Target, an ApbE family protein from Eubacterium: MQADGLVYYRVVEYETDLLIASETDQTDLMQRQVHETRKILGNYGRAVPEFFTSLEPIPVLQRDPAMIKRMKTAAAAVGVGPMAAVAGAVSASVGGVLLKQNKEVIVENGGDLFIKTDKTRRVAIDAGRSSFKDLALKIKPASHPIGICTSSGTVGHSLSFGKADAATVVSEDVYLSDAAATALGNRVRTHEDISSAIEWIKGIAGIKGALIIVDNRMGAWGEIELD

Starting nanobody: QVQLVESGGGLVQPGGRLRLSCAASGFTLSFASIQWYRQSPGTERELVAAIKKWKGDADYGDSVKGRFTISRDNAKTTVYLEMNSLKPEDTATYYCSAIVLLLQYWGRGTQVTVSS

Backbone model:
Amino acid sequence: MQADGLVYYRVVEYETDLLIASETDQTDLMQRQVHETRKILGNYGRAVPEFFTSLEPIPVLQRDPAMIKRMKTAAAAVGVGPMAAVAGAVSASVGGVLLKQNKEVIVENGGDLFIKTDKTRRVAIDAGRSSFKDLALKIKPASHPIGICTSSGTVGHSLSFGKADAATVVSEDVYLSDAAATALGNRVRTHEDISSAIEWIKGIAGIKGALIIVDNRMGAWGEIELD
Amino acid sequence: QVQLVESGGGLVQPGGRLRLSCAASGFTLSFASIQWYRQSPGTERELVAAIKKWKGDADYGDSVKGRFTISRDNAKTTVYLEMNSLKPEDTATYYCSAIVLLLQYWGRGTQVTVSS
């Protein structure tokens, strides 16, 4: 029994590239789960092509699959297209299955983290080449998973129109954390935008904390504990 | 359990060279980005070099660019810092850091002293 030890493994299917930690190696199960998750996304996008391309919310339909409803709902809450929540959706799909058999689960999808831990963990924030090079959040144990998602206008593949070096959002809903990180990053062109972006995200139900970094400036709100 | 153990520090004359090693265990080395930091008493920790996960693209602090080289040996699970043309200003405790699944881990450090 390795209460303090986790097994680290990688699952890849096309552009989906996950690093996972859990008490046991679940590689085969997770490969199947990623495949099924991508199948749901692919089938929906073929039937509703704007699902893949919209930069704005699209209506939630009663007949939508549950994952699609959650993506659309999270995206609408922050005024972005549903694909802004895709990394969160994949992480939640994988993490949710893992939590049925594991007490501790960590799923990294790019810069996005789905984490349930029984230990305090130091989570690194990649702020590119900003002046904040050794930056991390202290994440305390919780009875539920937490989504910690970061969007960068200077790094990554997401459709970010802002110039923040990092826009990090913490919530109990990794779909929401993912979509909100994108929306938060979009609101920041310069360090002068930090205050207004923080005031905006404070008004979003379900957000527990946010962090913005631009060059040598930082703004933080809520349940953000820097280490 | 993740562990990082630095070695290879010591006393060297200006213009000399050293190679630091960071032996990593408890994770697959290619899953991690690895950094070397240094710190002198009374100063903040300074990023010296980093090597990214997967392909292993390297990056360097301005003060060491061209003199230091970071590399990775996945078979030996070890990251190296080749330090050439050492200056008294390079005197510091050097720390290895790893980030895997966004979780950050630190070694205990190894001392490098550049002095006549």
């Amino acid at each position: 029994m390795q209460a303090d030890g986790l097994v680290y493994y990688r699952v890849v299917e096309y552009e989906t590239d996950l690093l996972i930690a859990s008490e046991t190696d679940q590689t085969d199960l997770m490969q199947r789960q990623v495949h099924e998750t991508r199948k749901i996304l692919g089938n929906y996008g073929r039937a509703v092509p704007e699902f893949f391309t919209s930069l704005e919310p699209i209506p939630v339909l009663q007949r939508d699959p549950a994952m699609i409803k959650r993506m659309k709902t999270a995206a609408a809450a922050v005024g972005v297209g549903p694909m802004a929540a895709v990394a969160g959706a994949v992480s939640a799909s994988v993490g949710g299955v893992l939590l049925k058999q594991n007490k501790e689960v960590i799923v990294e999808n790019g810069g996005d983290l789905f984490i349930k831990t029984d230990k305090t963990r130091r989570v690194a924030i990649d702020a590119g080449r900003s002046s904040f090079k050794d930056l991390a959040l202290k994440i305390k144990p919780a009875s539920h998973p937490i989504g910690i998602c970061t969007s960068s206008g200077t790094v990554g593949h997401s459709l970010s129109f802002g110039k923040a070096d990092a826009a990090t959002v913490v919530s109990e809903d990794v779909y929401l954390s993912d979509a909100a990180a994108t929306a938060l990053g979009n609101r920041v062109r310069t360090h002068e935008d930090i205050s207004s972006a923080i005031e905006w995200i404070k008004g979003i139900a379900g957000i527990k904390g946010a962090l913005i970094i631009v060059d040598n400036r930082m703004g933080a709100w809520g349940e953000i504990e820097l280490d | 359990q993740v562990q990082l153990v630095e070695s290879g520090g010591g006393l060297v004359q200006p213009g000399g060279r050293l190679r630091l090693s960071c032996a990593a265990s408890g994770f697959t080395l290619s899953f991690a980005s690895i950094q070397w930091y240094r710190q002198s008493p009374g100063t903040e920790r300074e990023l010296v070099a980093a090597i990214k996960k997967w392909k292993g693209d390297a990056d360097y602090g301005d003060s060491v660019k061209g003199r230091f080289t970071i590399s990775r040996d996945n078979a030996k699970t070890t990251v190296y810092l080749e330090m050439n043309s050492l200056k008294p200003e390079d005197t510091a405790t050097y720390y290895c850091s790893a980030i895997v699944l966004l979780l950050q881990y630190w070694g205990r450090g190894t001392q490098v002293t550049v002095s006549s």

The site is mostly β-strand. On one side, the target's Tyr8, Arg10 and Leu19 meet the nanobody's CDR1 and CDR2. CDR3 reaches the target's Tyr8, Ile106, Glu108 and Leu113 and makes backbone hydrogen bonds with its Arg122 and Ala124. Numbering is sequential along each chain, without an antibody scheme.

All structures and effects here come from a model's predictions, not from measurements.

## Positions 103 and 105

What does L103F + Y105D do in CDR3? It scores far below the starting design. The binder's Leu103 lies against the target's Ile106 and Arg121, and its Tyr105 hydrogen-bonds to Tyr8. The variant has no reliable placement, so neither the added bulk nor the new charge can be singled out.

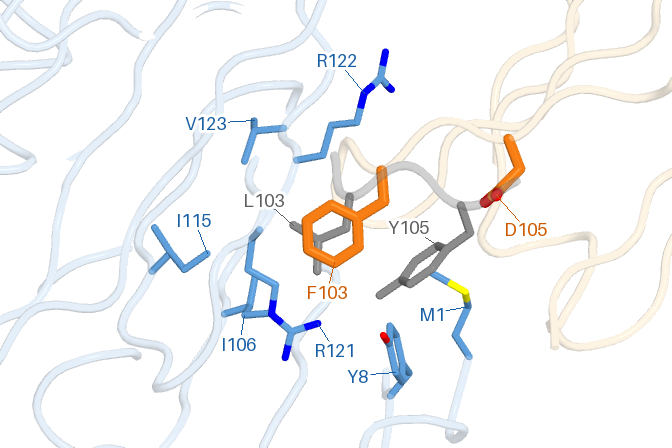
L103F + Y105D near the target's Tyr8, Ile106 and Arg121, with old side chains gray, new ones orange and target residues blue. Only one of the repeated predictions is pictured each time, with dashes for its possible hydrogen bonds; the text counts only contacts that most of the models share.

## Positions 31 and 104

How does F31W + Q104L fare? Predicted binding is greatly improved, making this the running best. In CDR1, Trp31 covers the same target residues as phenylalanine (Tyr8, Tyr9, Arg10 and Leu19) with a broader ring. In CDR3, Leu104 keeps the backbone bond to the target's Arg122 and trades glutamine's other hydrogen bond for packing. Either swap may help by burying more nonpolar surface.

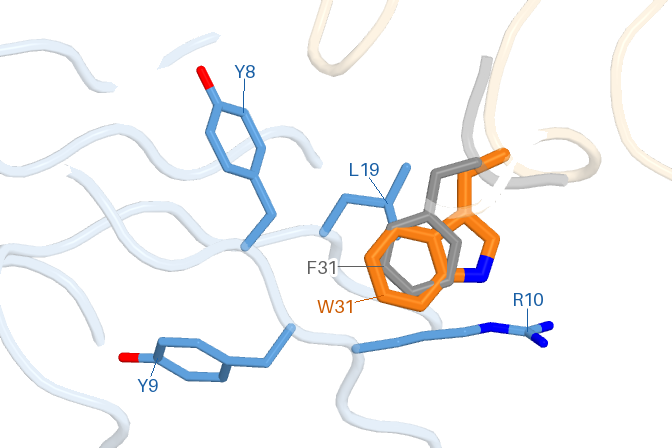
F31W with the target's Tyr8, Tyr9, Arg10 and Leu19.

## Positions 59 and 101

What follows from D59N + L101K? The pair is predicted to be very damaging, and the model cannot place the variant with confidence. It removes the charge behind CDR2 Asp59's salt bridge to the target's Arg129. It also puts a long, charged chain where CDR3 Leu101 touches the target's Tyr8, Leu19, Ile20, Ala21, Ile106 and Glu108. Either could be costly.

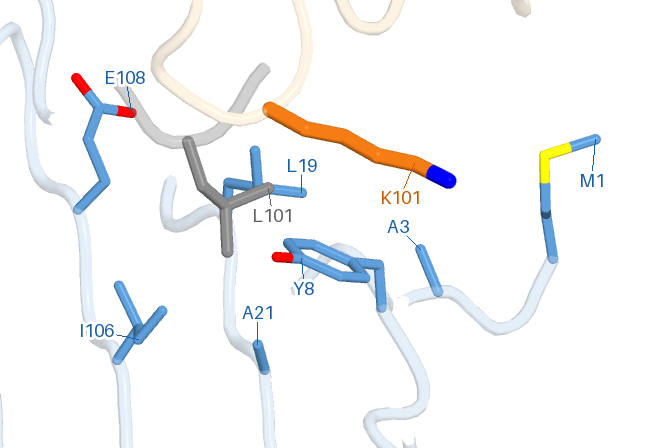
L101K among the target's Tyr8, Leu19, Ile106 and Glu108.

## Positions 54 and 104

Where does W54F + L104G land? It scores far below the running best. CDR2 Trp54 spans the target's Arg10 and Leu19, whereas phenylalanine reaches only Arg10. Gly104 retains the backbone bond to Arg122 but has no side chain to rest on it. Lost packing at either position could explain the drop.

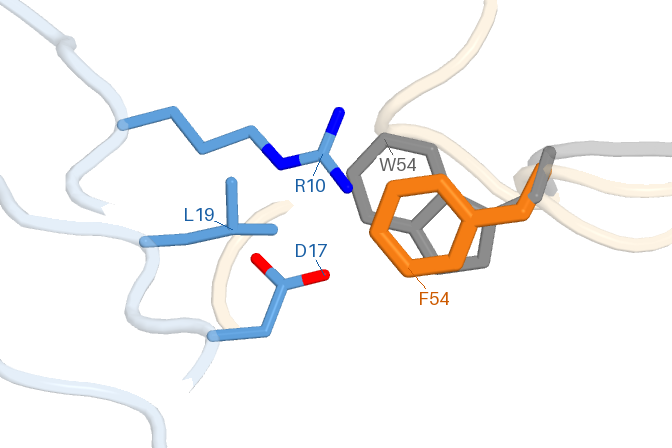
W54F beside the target's Arg10 and Leu19.

## Position 99

What does I99L do in CDR3? Predicted binding is sharply reduced. The binder's Ile99 touches the target's Ala124, and leucine leaves no dependable pose to compare. The two are isomers, so shape probably matters: isoleucine branches nearer the backbone and favors an extended strand.

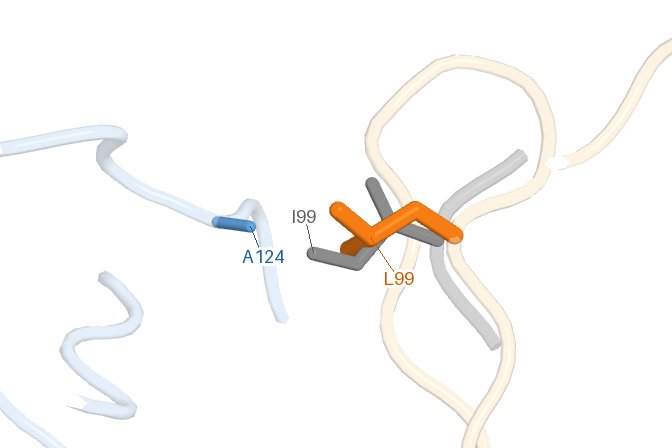
I99L next to the target's Ala124.

## Position 102

How does CDR3 respond to L102H? The swap is predicted to be highly damaging. The binder's Leu102 sits against the target's Glu108, Gly111 and Leu113, with a backbone bond to Ala124. Histidine keeps all this and adds hydrogen bonds to Glu108 and the Gly110 backbone. These apparently fail to compensate for losing leucine's shape and nonpolar surface.

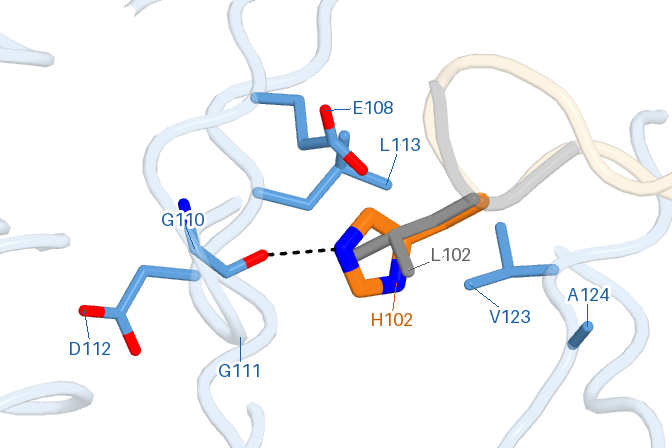
L102H with the target's Glu108, Gly110, Gly111, Leu113 and Ala124.

## Position 101

What about L101F? It falls far below the running best, with no trustworthy pose. The binder's Leu101 is hemmed in by target residues including Tyr8, Leu19 and Ile106. Phenylalanine is also nonpolar, so the likely trouble is a rigid ring too large for the space.

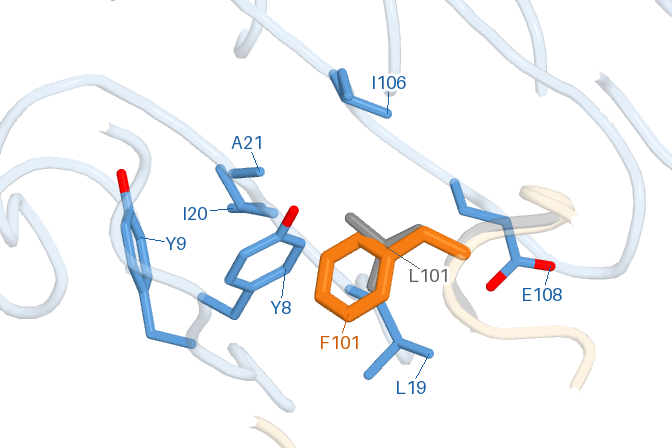
L101F among the target's Tyr8, Leu19, Ala21 and Ile106.

## Positions 31 and 105

What is the effect of W31D + Y105L? Predicted binding is heavily reduced. Of tryptophan's four target partners, Asp31 keeps only Leu19. Leu105 loses the hydrogen bond to Tyr8 and finds no lasting contact, while the binder's Leu101 slips off Glu108. Losing the broad ring at 31 is a plausible cause, though not isolated here.

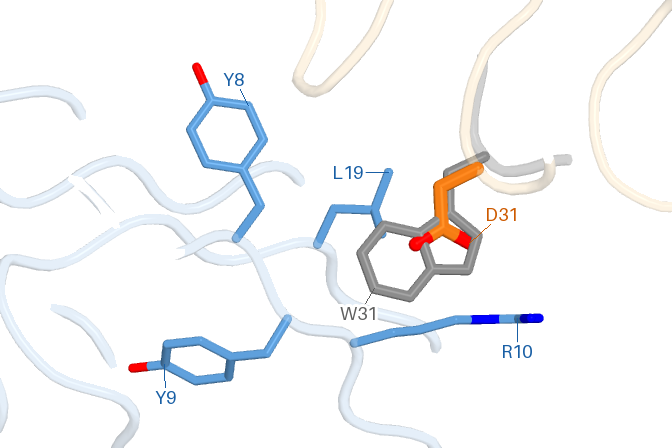
W31D with the target's Tyr8, Tyr9, Arg10 and Leu19.

## Positions 101 and 105

How does L101D + Y105F compare? It scores below the running best. Asp101 still touches the target's Tyr8, Leu19 and Ile106 and hydrogen-bonds to the Ala21 backbone, but its negative charge near Glu108 is probably unfavorable. Phe105, lacking tyrosine's hydroxyl, only grazes the target's Asp4 and Tyr8.

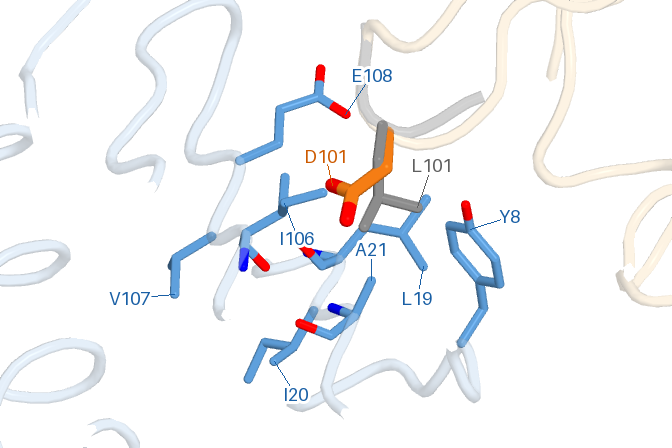
L101D with the target's Tyr8, Leu19, Ala21, Ile106 and Glu108.

## Aspartate at 102

What happens with L102D? Predicted binding is strongly reduced. The backbone bond to the target's Ala124 survives, as does contact with Glu108 and Leu113, but Gly111 is lost. A carboxylate now lies near Glu108, so repulsion probably adds to the cost of removing a nonpolar side chain.

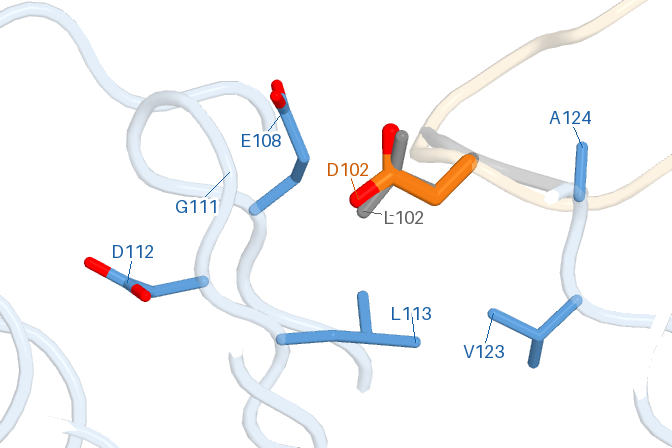
L102D near the target's Glu108, Gly111 and Leu113.

## Phenylalanine at 102

And L102F? The model predicts it to be severely damaging. Phe102 keeps leucine's target partners and backbone bond, but the binder's neighboring Leu101 loses contact with Glu108. The ring may nudge the loop aside, suggesting that nonpolar character is insufficient without the right shape.

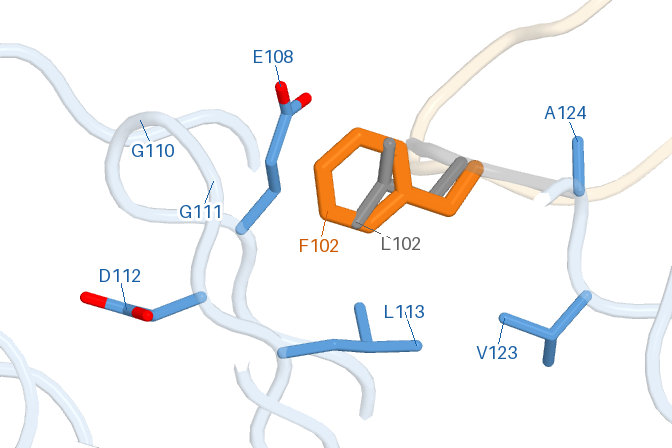
L102F near the target's Glu108, Gly111, Leu113 and Ala124.

## Position 105

What does Y105Q bring? It is predicted to be advantageous and joins the running best. The binder's Tyr105 hydrogen-bonds to the target's Tyr8, which Gln105 merely brushes. The contacts do not explain the gain, but they show that this bond is dispensable in the model.

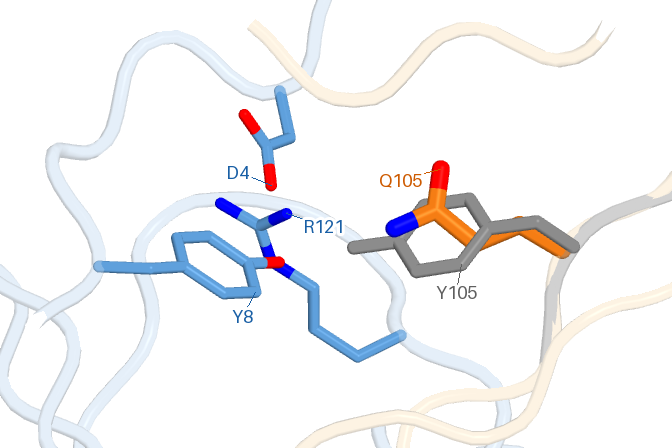
Y105Q with the target's Asp4, Tyr8 and Arg121.

## Positions 101 and 102

How does L101Y + L102H turn out? It scores far below the running best, and its placement is uncertain. Rings replace both leucines beside the target's Glu108. Histidine at 102 is already costly alone, and tyrosine may crowd position 101 as phenylalanine seems to.

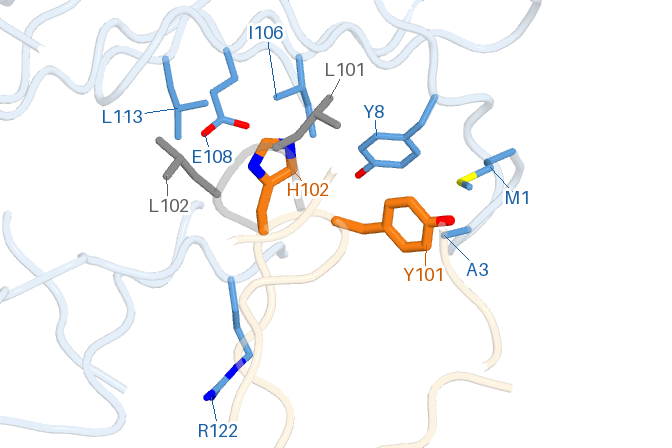
L101Y + L102H near the target's Tyr8, Ile106, Glu108 and Leu113.

## Positions 99 and 102

What comes of I99L + L102M? Predicted binding is much reduced. Leu99 touches the target's Ala124 as isoleucine does, and Met102 adds Val123 to leucine's partners. The framework's Tyr37 gains a hydrogen bond to the target's Asp134, while the binder's Leu101 leaves Glu108. Because I99L is damaging alone, methionine's own effect stays unclear.

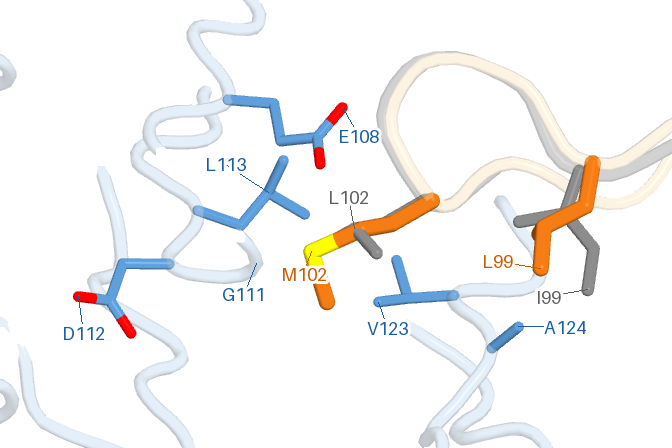
I99L + L102M with the target's Glu108, Leu113, Val123 and Ala124.

## Positions 99 and 104

What does I99W + L104W do? The variant scores far below the running best. Trp99 extends from the target's Ala124 to Asp126. Trp104 keeps the backbone bond and spreads over Arg122, Ala124 and Asp134 through Ala136, while the framework's Leu47 meets the target's Lys133. The wider footprint does not explain the loss, though two bulky rings may strain the fit.

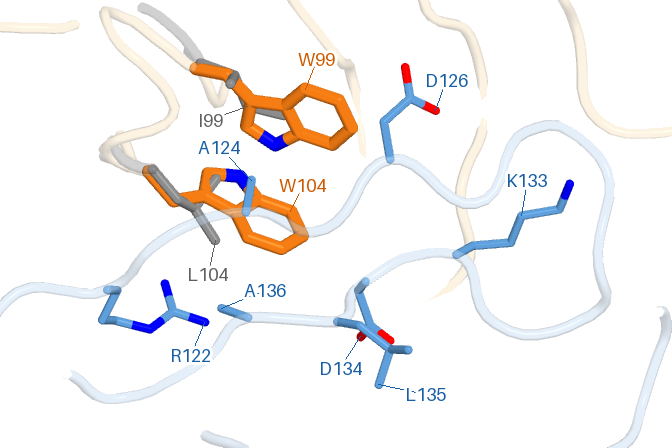
I99W + L104W with the target's Arg122, Ala124, Asp126 and Asp134.

## Positions 53 and 101

How does K53R + L101A fare? Predicted binding is improved, and both swaps enter the running best. In CDR2, Arg53 preserves lysine's salt bridge to the target's Glu108, while Ala101 keeps only Tyr8 of leucine's many partners. Arginine may pair better with the carboxylate, or alanine may relieve crowding; their contributions cannot be separated.

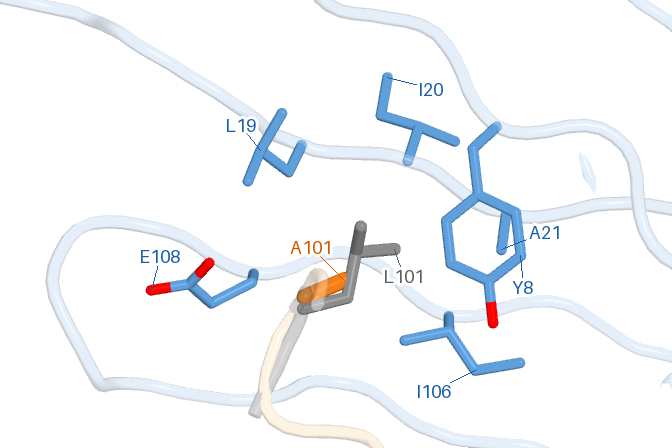
L101A with the target's Tyr8, Leu19, Ile106 and Glu108.

## What the target favors

The best design overall carries F31W + K53R + L101A + Q104L + Y105Q and scores far above the start, with a confidently modelled interface.

Its sequence: QVQLVESGGGLVQPGGRLRLSCAASGFTLSWASIQWYRQSPGTERELVAAIKRWKGDADYGDSVKGRFTISRDNAKTTVYLEMNSLKPEDTATYYCSAIVALLLQWGRGTQVTVSS

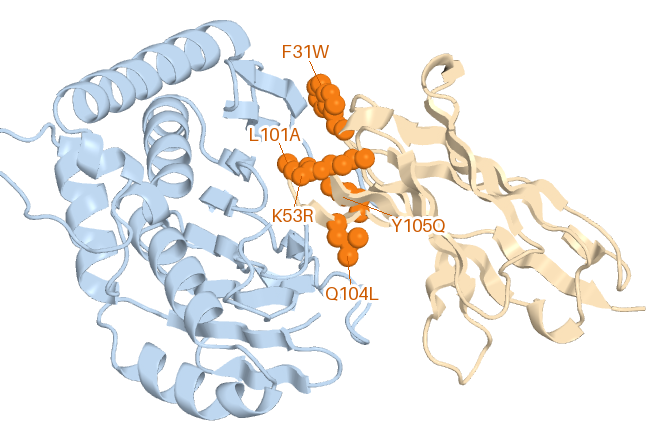
The whole final complex, with the target pale blue, the binder pale orange and side chains that differ from the start as orange spheres.

The predictions favor broad aromatic rings at binder positions 31 and 54, over the target's surface around Arg10 and Leu19, and a positive charge at 53 facing Glu108. The support for each comes from paired swaps.

In CDR3, binder positions 102 and 104 hold the backbone bonds to the target's Ala124 and Arg122. The clearest preferences are isoleucine at 99 and leucine at 102. The best design also has leucines at 103 and 104, against the target's Ile106 and Arg122, and a small alanine at 101. Glutamine suits 105, and in the final model it hydrogen-bonds to the target's Asp4.

The predictions argue against rings at 101 or 102, negative charge near the target's Glu108, and added bulk at both 99 and 104. Here, a close fit appears to matter more than extra contacts.